# Mutations in an antibody Fv designed against a DUF5348 domain-containing protein from Desulfovibrionaceae

Target sequence: MEYTEANIPVEIKHGEYLNFEDGSYLYWESNGEAKNVFLGSGFEPDTEIFPGNSWEFSKSGKQFRLTAKFEDALLVEKL

Starting heavy and light variable domains, each numbered sequentially: VH: QVKLVESGGGVVQPGRSLRLSCEASGFTYDSGQVHWVRQAPGKGLEWVAVINLVIGPKYYADSVKGRFTISRDNSKNTVFMQMDSLRAEDTAVYYCHRTGFREGKVFDYWGQGTLVTVSS VL: DIQMTQSPSTLSASVGDRVTITCRASQSISNKLAWYQQKAGKAPKLLIYKASTLHSGVPSRFSGSGSETDFTLTISSLQPDDVATYYCQQSDTFPLTFGQGTKVEIK

The predicted pose of the binder on its target:
Amino acid sequence: MEYTEANIPVEIKHGEYLNFEDGSYLYWESNGEAKNVFLGSGFEPDTEIFPGNSWEFSKSGKQFRLTAKFEDALLVEKL
Amino acid sequence: QVKLVESGGGVVQPGRSLRLSCEASGFTYDSGQVHWVRQAPGKGLEWVAVINLVIGPKYYADSVKGRFTISRDNSKNTVFMQMDSLRAEDTAVYYCHRTGFREGKVFDYWGQGTLVTVSS
Amino acid sequence: DIQMTQSPSTLSASVGDRVTITCRASQSISNKLAWYQQKAGKAPKLLIYKASTLHSGVPSRFSGSGSETDFTLTISSLQPDDVATYYCQQSDTFPLTFGQGTKVEIK
């Protein structure tokens, strides 16, 4: 249920999360149509990803890609 | 209509334990995060612990790691903080603080606080 | 740990004045910064999250700006109801950390 950067590439299911080296974390919640992605904050999601789509972000000088799967999974890749 | 109520504070000697409770009404603990935030008399706010209600991880301030444990009761709308090996510097008002995002809206709720006094 | 440094510690101003409080993070926290207001004897209340987004029900005289390491809370026209202590908090990286607070008083 808990992953680290060493597990990338990894698919994160609902209720699972990924810890980054800086102590922040990544998880998602479904809103029924898309995945609301959270990077550490308990407030608004950082992005909303519809199934089949991707979102890219930078953290600590590294680049990552998130892909929302049609099933209960968010794919995390390092670029 | 949403309300958080803390309980379990009191006066205890160093080395003893207390268990704080934070009971929610008007909503369920099914999303967001619950934090404990403390404030020593006349001082600023200090974050203490969190439980993420979606994914379950718990995090603690360094000053309380190994002594405090945050948890929740799945059959009730209650979050707990077990405080072991209490020290004088743990004396503070302890707030239950809930943050989250639901149905397109941010929510932020605080309880009234419960006082913990650790003295010999 | 990310240190959050607020300035000033205490601020006295007249009703109607523009008030500015700053918060500096010891490393980048992107926009993961919230501002809280705490009145004497009460629990804190969220004013602003994500650096600049006003929380529901907060008067429009409050605004936030900044990103990365330097953030500002502004009260455009100070009112008596704004006497309080203000705290910034970062939520980018555990442990979460508050600034030390800024007490705002009316002259």

All structures and outcomes described here were computed, and none was confirmed by experiment.

## Heavy Pro57 to Lys

Heavy Pro57, in CDR-H2, rested against target Tyr17 and Tyr25. With Lys in its place, predicted affinity was similar to that of the starting design, which was retained. The lysine reached both rings and hydrogen-bonded to target Asn19, but heavy Tyr59 lost its bond to that residue, so the exchange may have brought no net gain.

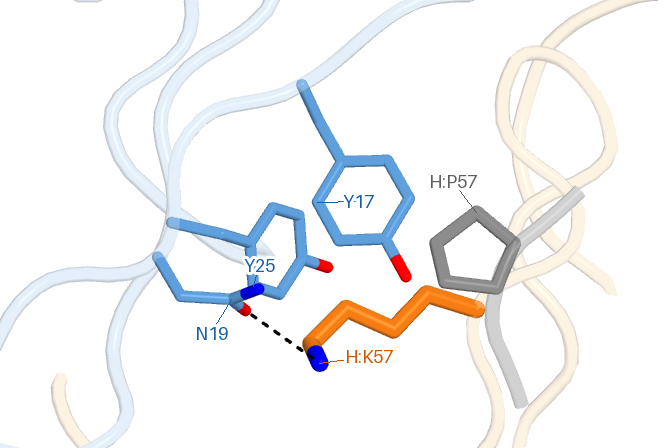
Heavy Pro57 to Lys beside target Tyr17, Asn19 and Tyr25, with the old side chain gray, the new one orange and target residues blue. Each close-up shows one of several predicted models, with close polar atoms joined by dashes; the text counts only contacts that most of the models share.

## Light Lys32 to Asn

Light Lys32, in CDR-L1, formed a salt bridge with target Asp46 and a hydrogen bond to the backbone of target Leu39. The prediction for Asn suggested poorer binding. Shorter and uncharged, it made no stable contact. Light Lys50 switched its salt bridge from target Glu44 to Asp46, apparently without making up the loss.

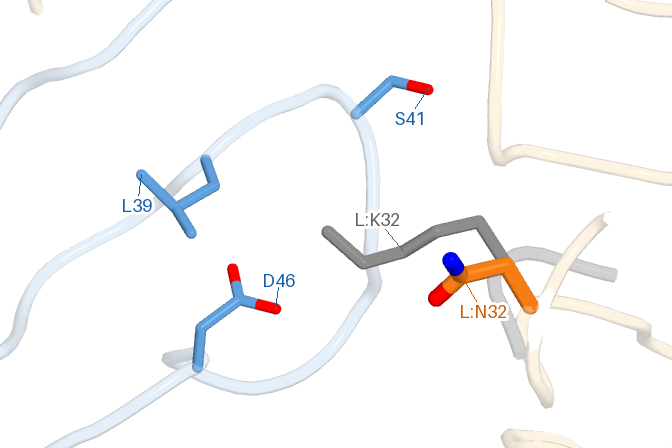
Light Lys32 to Asn, with target Leu39, Ser41 and Asp46.

## Light Tyr49 to Asn

The framework residue light Tyr49 lay against target Phe43 and Glu44 and hydrogen-bonded to the latter. In the Asn mutant, the modelled interaction was about as strong, and the mutation was not kept. Asparagine preserved the hydrogen bond and the Phe43 contact, suggesting that the ring was dispensable.

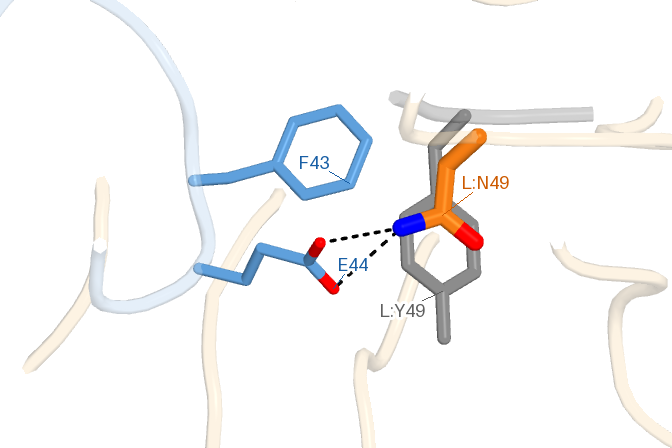
Light Tyr49 to Asn, with target Phe43 and Glu44.

## Heavy Ser31 to Asn

Heavy Ser31, in CDR-H1, only grazed target Glu29. Its mutation to Asn was essentially neutral for predicted binding and was not adopted. The asparagine was just as peripheral, which probably left it little to contribute.

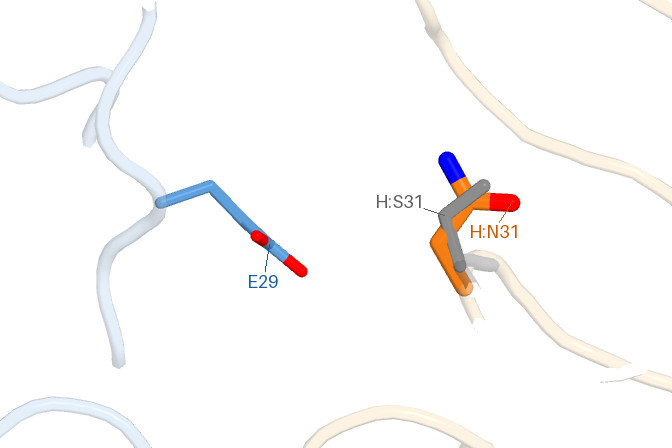
Heavy Ser31 to Asn, with target Glu29.

## Heavy Asn52 to Phe

Heavy Asn52, in CDR-H2, hydrogen-bonded to target Tyr27. Following mutation to Phe, the antibody was predicted to bind more weakly. The ring met target Tyr25 and Tyr27, but the hydrogen bond was gone and heavy Val54 lost touch with target Glu29. Aromatic contact seemed a poor substitute for the polar one.

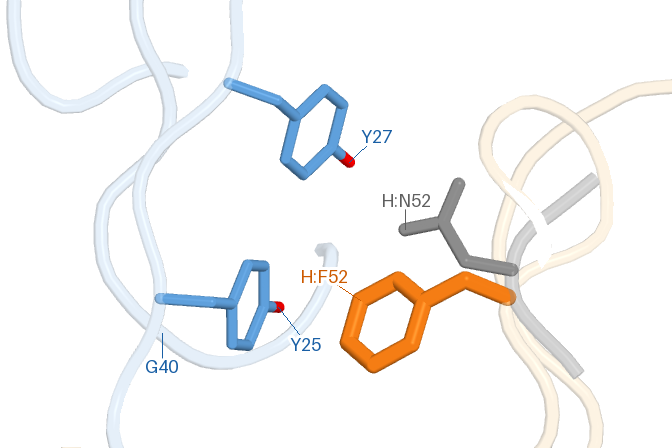
Heavy Asn52 to Phe, with target Tyr25, Tyr27 and Gly40.

## Heavy Val106 to Leu

Heavy Val106, in CDR-H3, sat against target Phe43 and Glu44. Judged against the starting design, Leu conferred improved predicted binding, and this mutant became the best design so far.

Leucine touched the same residues, while hydrogen bonds appeared from heavy Gln33 to the backbone of target Ser41 and Gly42, and from the light Ser91 backbone to target Ser41. The longer side chain may have seated this target loop more favorably, although light Leu46 lost contact with Phe43 and light Tyr49 lost its bond to Glu44.

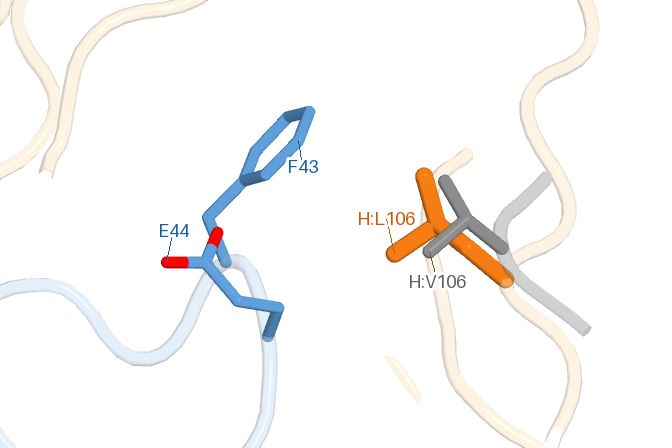
Heavy Val106 to Leu, with target Phe43 and Glu44.

## Heavy Asp108 to Trp

Heavy Asp108, in CDR-H3, made only glancing contact with target Phe43. The Trp mutant had lower predicted affinity than the best design so far. The indole reached Phe43, but light Ser91 lost contact with that ring and heavy Leu106 with target Glu44, suggesting that the added bulk disturbed the existing fit.

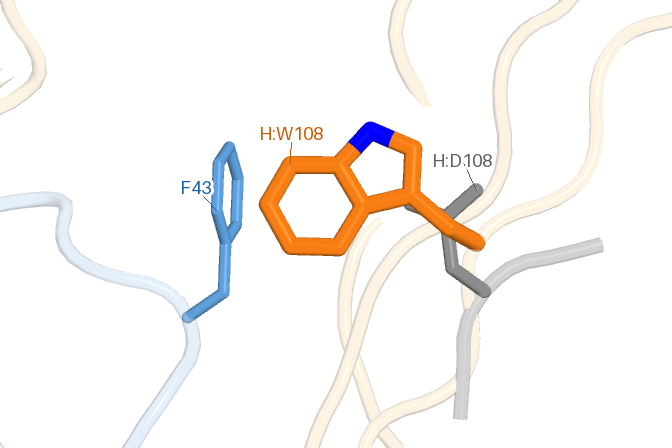
Heavy Asp108 to Trp, with target Phe43.

## Heavy Asn52 to Leu

In the best design so far, heavy Asn52 hydrogen-bonded to both target Tyr25 and Tyr27. Modelling Leu here suggested much poorer binding. Leucine touched only Tyr25, and heavy Pro57 lost contact with that ring. Like Phe, it could not hydrogen-bond to the tyrosines, and its failure even to touch Tyr27 may explain the larger penalty.

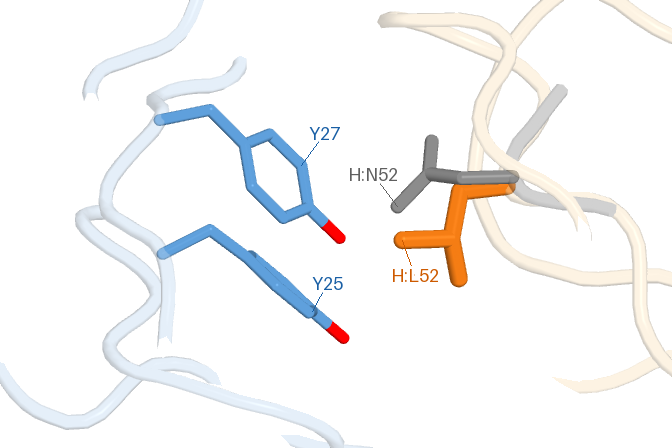
Heavy Asn52 to Leu, with target Tyr25 and Tyr27.

## Light Thr53 to Asn

Light Thr53, in CDR-L2, had no persistent contact with the target. In the Asn mutant, the predicted interaction was weakened. Asparagine made no stable contact either, and heavy Phe101 replaced heavy Leu106 against target Glu44. These contacts offered no clear explanation.

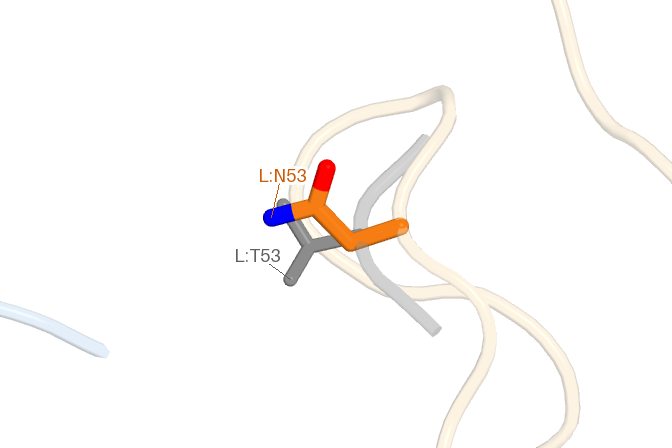
Light Thr53 to Asn, with no target residue close enough to be drawn.

## Heavy Val54 to Gly

Heavy Val54, in CDR-H2, nestled against target His14, Tyr27 and Glu29. Mutation to Gly was a large downgrade to predicted binding. Those contacts vanished, as did the bond from heavy Asn52 to target Tyr27 and the contact of heavy Ile55 with target Tyr25. Removing the branched side chain probably both left a gap and loosened the loop.

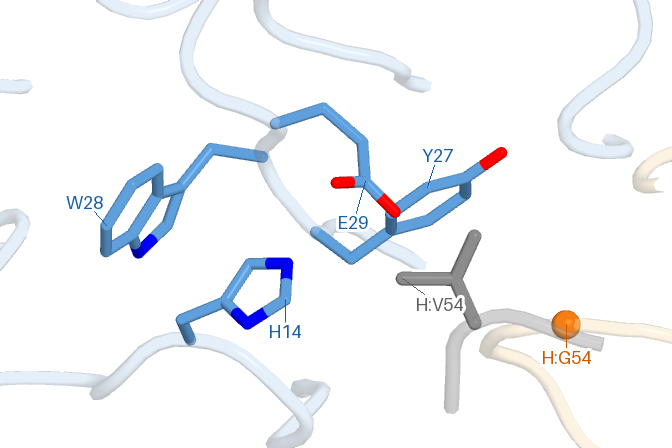
Heavy Val54 to Gly, with target His14, Tyr27, Trp28 and Glu29.

## Heavy Tyr59 to Leu

Heavy Tyr59, in CDR-H2, leaned on target Tyr25 and hydrogen-bonded to target Asn19. After mutation to Leu, binding was expected to be weaker. Leucine kept the Tyr25 contact but could not form the bond. Loss of the hydroxyl, the ring or both may have been responsible.

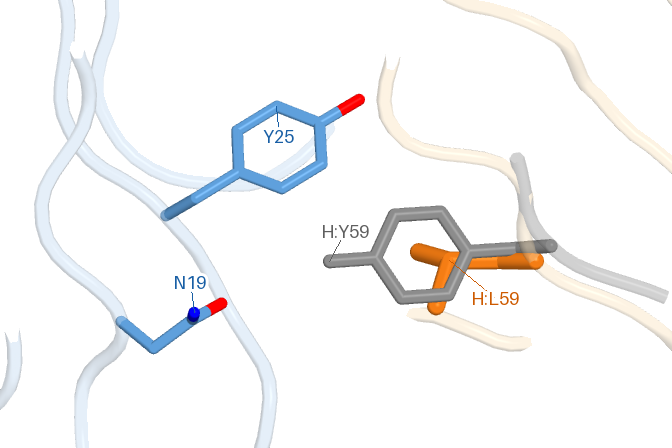
Heavy Tyr59 to Leu, with target Asn19 and Tyr25.

## Heavy Ile55 to Phe

Heavy Ile55, in CDR-H2, touched target Gly15, Glu16, Tyr17, Tyr25 and Tyr27. Relative to the best design so far, Phe diminished predicted binding. It reached only Gly15 and Tyr27, and heavy Asn52, Val54 and Pro57 all lost contacts with the target tyrosines. The large, flat ring apparently fitted this surface less well than a branched aliphatic group.

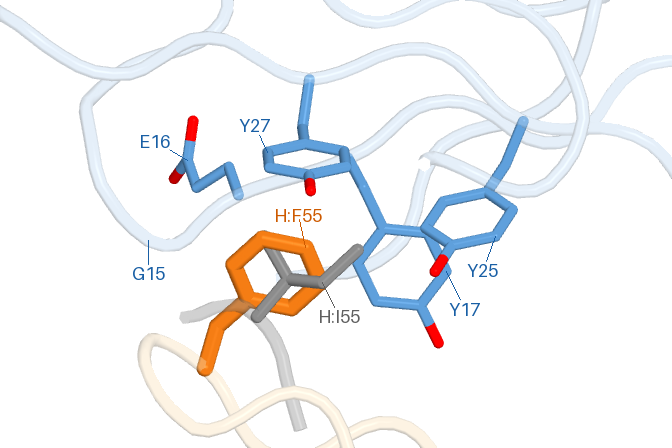
Heavy Ile55 to Phe, with target Gly15, Glu16, Tyr17, Tyr25 and Tyr27.

## Light Ser91 to Phe

Light Ser91, in CDR-L3, touched target Phe43 and hydrogen-bonded through its backbone to target Ser41. Predicted affinity was far lower for the Phe mutant. The new residue lay against target Gly42 instead of Phe43 and lost the backbone-to-backbone bond with Ser41, while light Lys32 released target Leu39. The close approach of the two backbones probably required a small side chain.

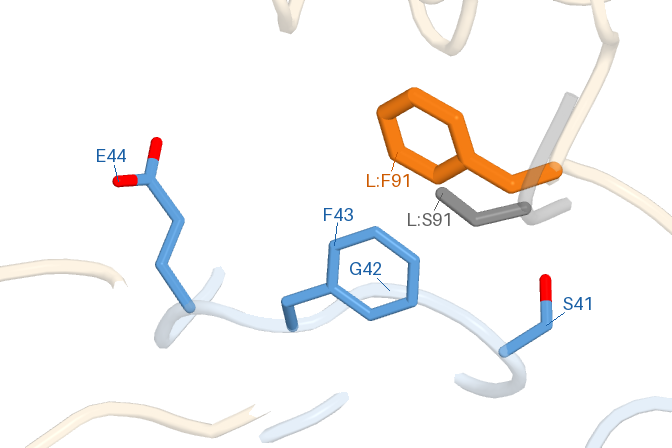
Light Ser91 to Phe, with target Ser41, Gly42, Phe43 and Glu44.

## Heavy Pro57 to Lys alongside heavy Leu106

Heavy Pro57, still against target Tyr17 and Tyr25, was again mutated to Lys, now with heavy Leu106 present. The calculation suggested better binding, and the double mutant became the best design so far.

Lysine lay along both rings, this time without bonding to target Asn19. Elsewhere, the backbones of light Ser91 and Asp92 gained hydrogen bonds to target Gly42 and Ser41, respectively, while heavy Asn52 lost its bond to target Tyr25. The lysine's own contacts did not explain the gain, but its earlier neutrality suggested a dependence on Leu106.

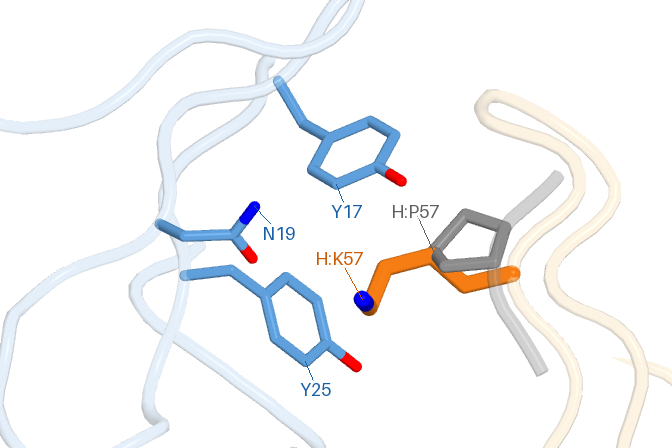
Heavy Pro57 to Lys, with target Tyr17, Asn19 and Tyr25.

## Light Leu96 to Phe

Light Leu96, in CDR-L3, abutted target Phe43. In the Phe mutant, the computed interaction was weaker than in the best design so far. The ring touched target Ser41 as well, but the backbones of light Ser91 and Thr93 lost their hydrogen bonds to the target loop, plausibly through crowding.

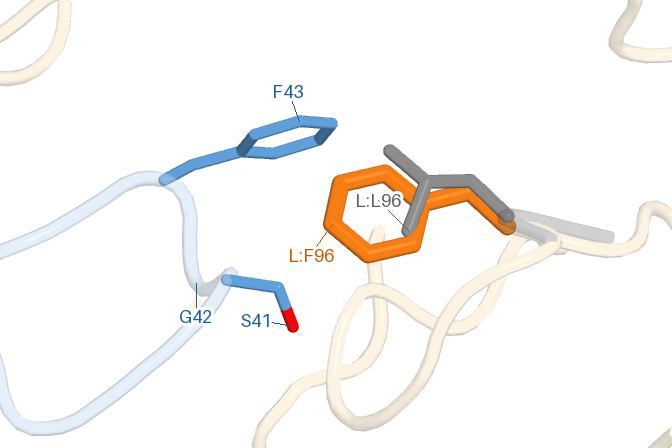
Light Leu96 to Phe, with target Ser41, Gly42 and Phe43.

## Heavy Gln33 to Leu

Heavy Gln33, in CDR-H1, hydrogen-bonded to the backbone of target Ser41 and Gly42. Mutation to Leu was a downgrade to predicted binding. Leucine merely touched Gly42, and light Ser91, Asp92 and Thr93 also lost backbone bonds to this loop. The glutamine amide may have held the loop in position for the light chain.

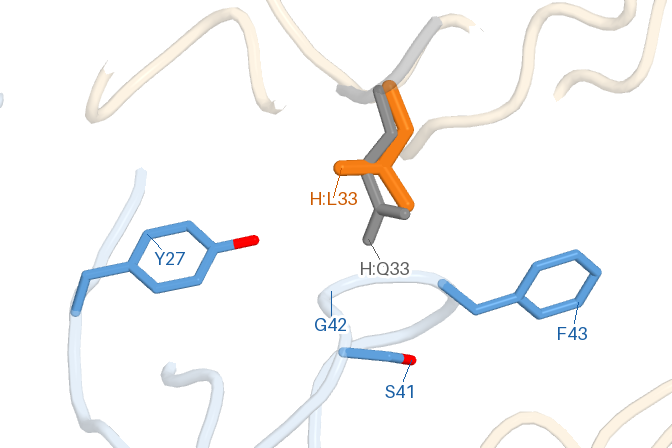
Heavy Gln33 to Leu, with target Tyr27, Ser41, Gly42 and Phe43.

## Light Thr93 to Ile

Light Thr93, in CDR-L3, hydrogen-bonded to target Ser41 through its backbone. With Ile here, the antibody was predicted to bind about as strongly as before, and Thr was retained. The bond persisted, consistent with its needing no particular side chain.

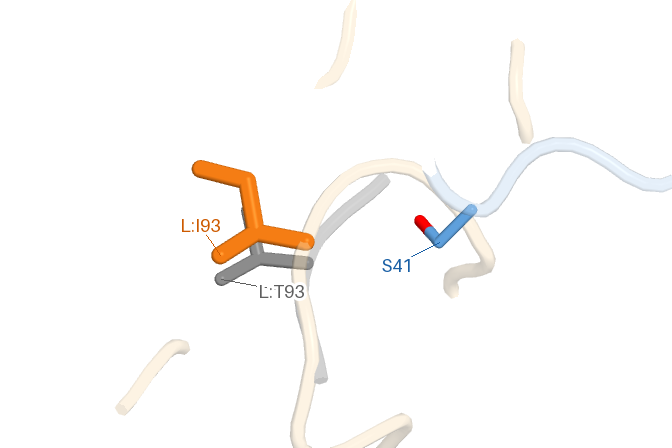
Light Thr93 to Ile, with target Ser41.

## Heavy Phe101 to Tyr

Heavy Phe101, in CDR-H3, lay against target Glu44 and Pro45. Compared with the best design so far, Tyr conferred no appreciable change in predicted binding and was not kept. The ring made the same contacts, and the added hydroxyl apparently found no partner on the target.

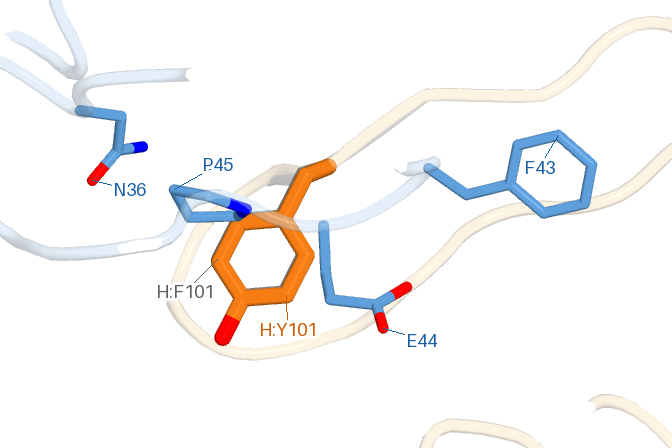
Heavy Phe101 to Tyr, with target Asn36, Phe43, Glu44 and Pro45.

## The final design and the preferences of the target

The best design overall combined heavy Val106 to Leu with heavy Pro57 to Lys. Its predicted binding was far better than that of the starting design, although the modelled interface was only moderately confident.

Final sequences: VH: QVKLVESGGGVVQPGRSLRLSCEASGFTYDSGQVHWVRQAPGKGLEWVAVINLVIGKKYYADSVKGRFTISRDNSKNTVFMQMDSLRAEDTAVYYCHRTGFREGKLFDYWGQGTLVTVSS VL: DIQMTQSPSTLSASVGDRVTITCRASQSISNKLAWYQQKAGKAPKLLIYKASTLHSGVPSRFSGSGSETDFTLTISSLQPDDVATYYCQQSDTFPLTFGQGTKVEIK

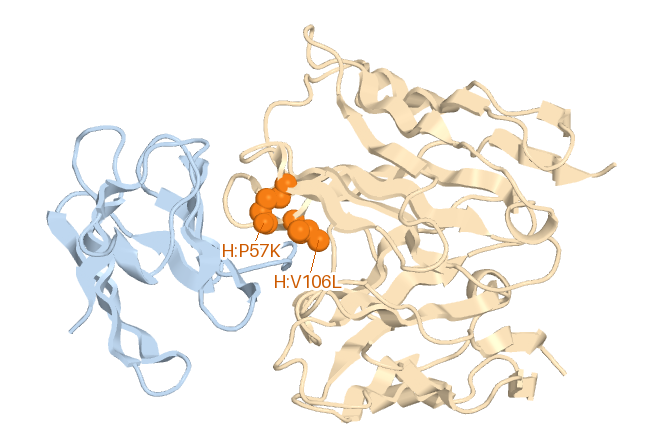
The final complex, with the target pale blue, the antibody pale orange and the side chains that differ from the start as orange spheres.

At the target surface around Tyr17, Tyr25 and Tyr27, the predictions favored a hydrogen-bonding Asn at heavy 52, branched aliphatic residues at heavy 54 and 55, and Lys at heavy 57 when Leu106 was present. Tyr was preferred to Leu at heavy 59, even though its bond to target Asn19 was absent from the final model.

At the target loop from Ser41 to Asp46, they favored a polar Gln at heavy 33, a small residue at light 91, Leu at heavy 106 and light 96 against target Phe43, and a positive Lys at light 32 opposite target Asp46. Heavy 31 and 101 and light 49 and 93 tolerated the substitutions tried.

The predictions argued against replacing the amides at heavy 33 and 52 with hydrophobic groups, removing the side chain at heavy 54, or placing Asn at light 32 or 53. They also disfavored bulky aromatics at heavy 55 and 108 and light 91 and 96, where each new ring touched the target but cost contacts that its neighbors had made.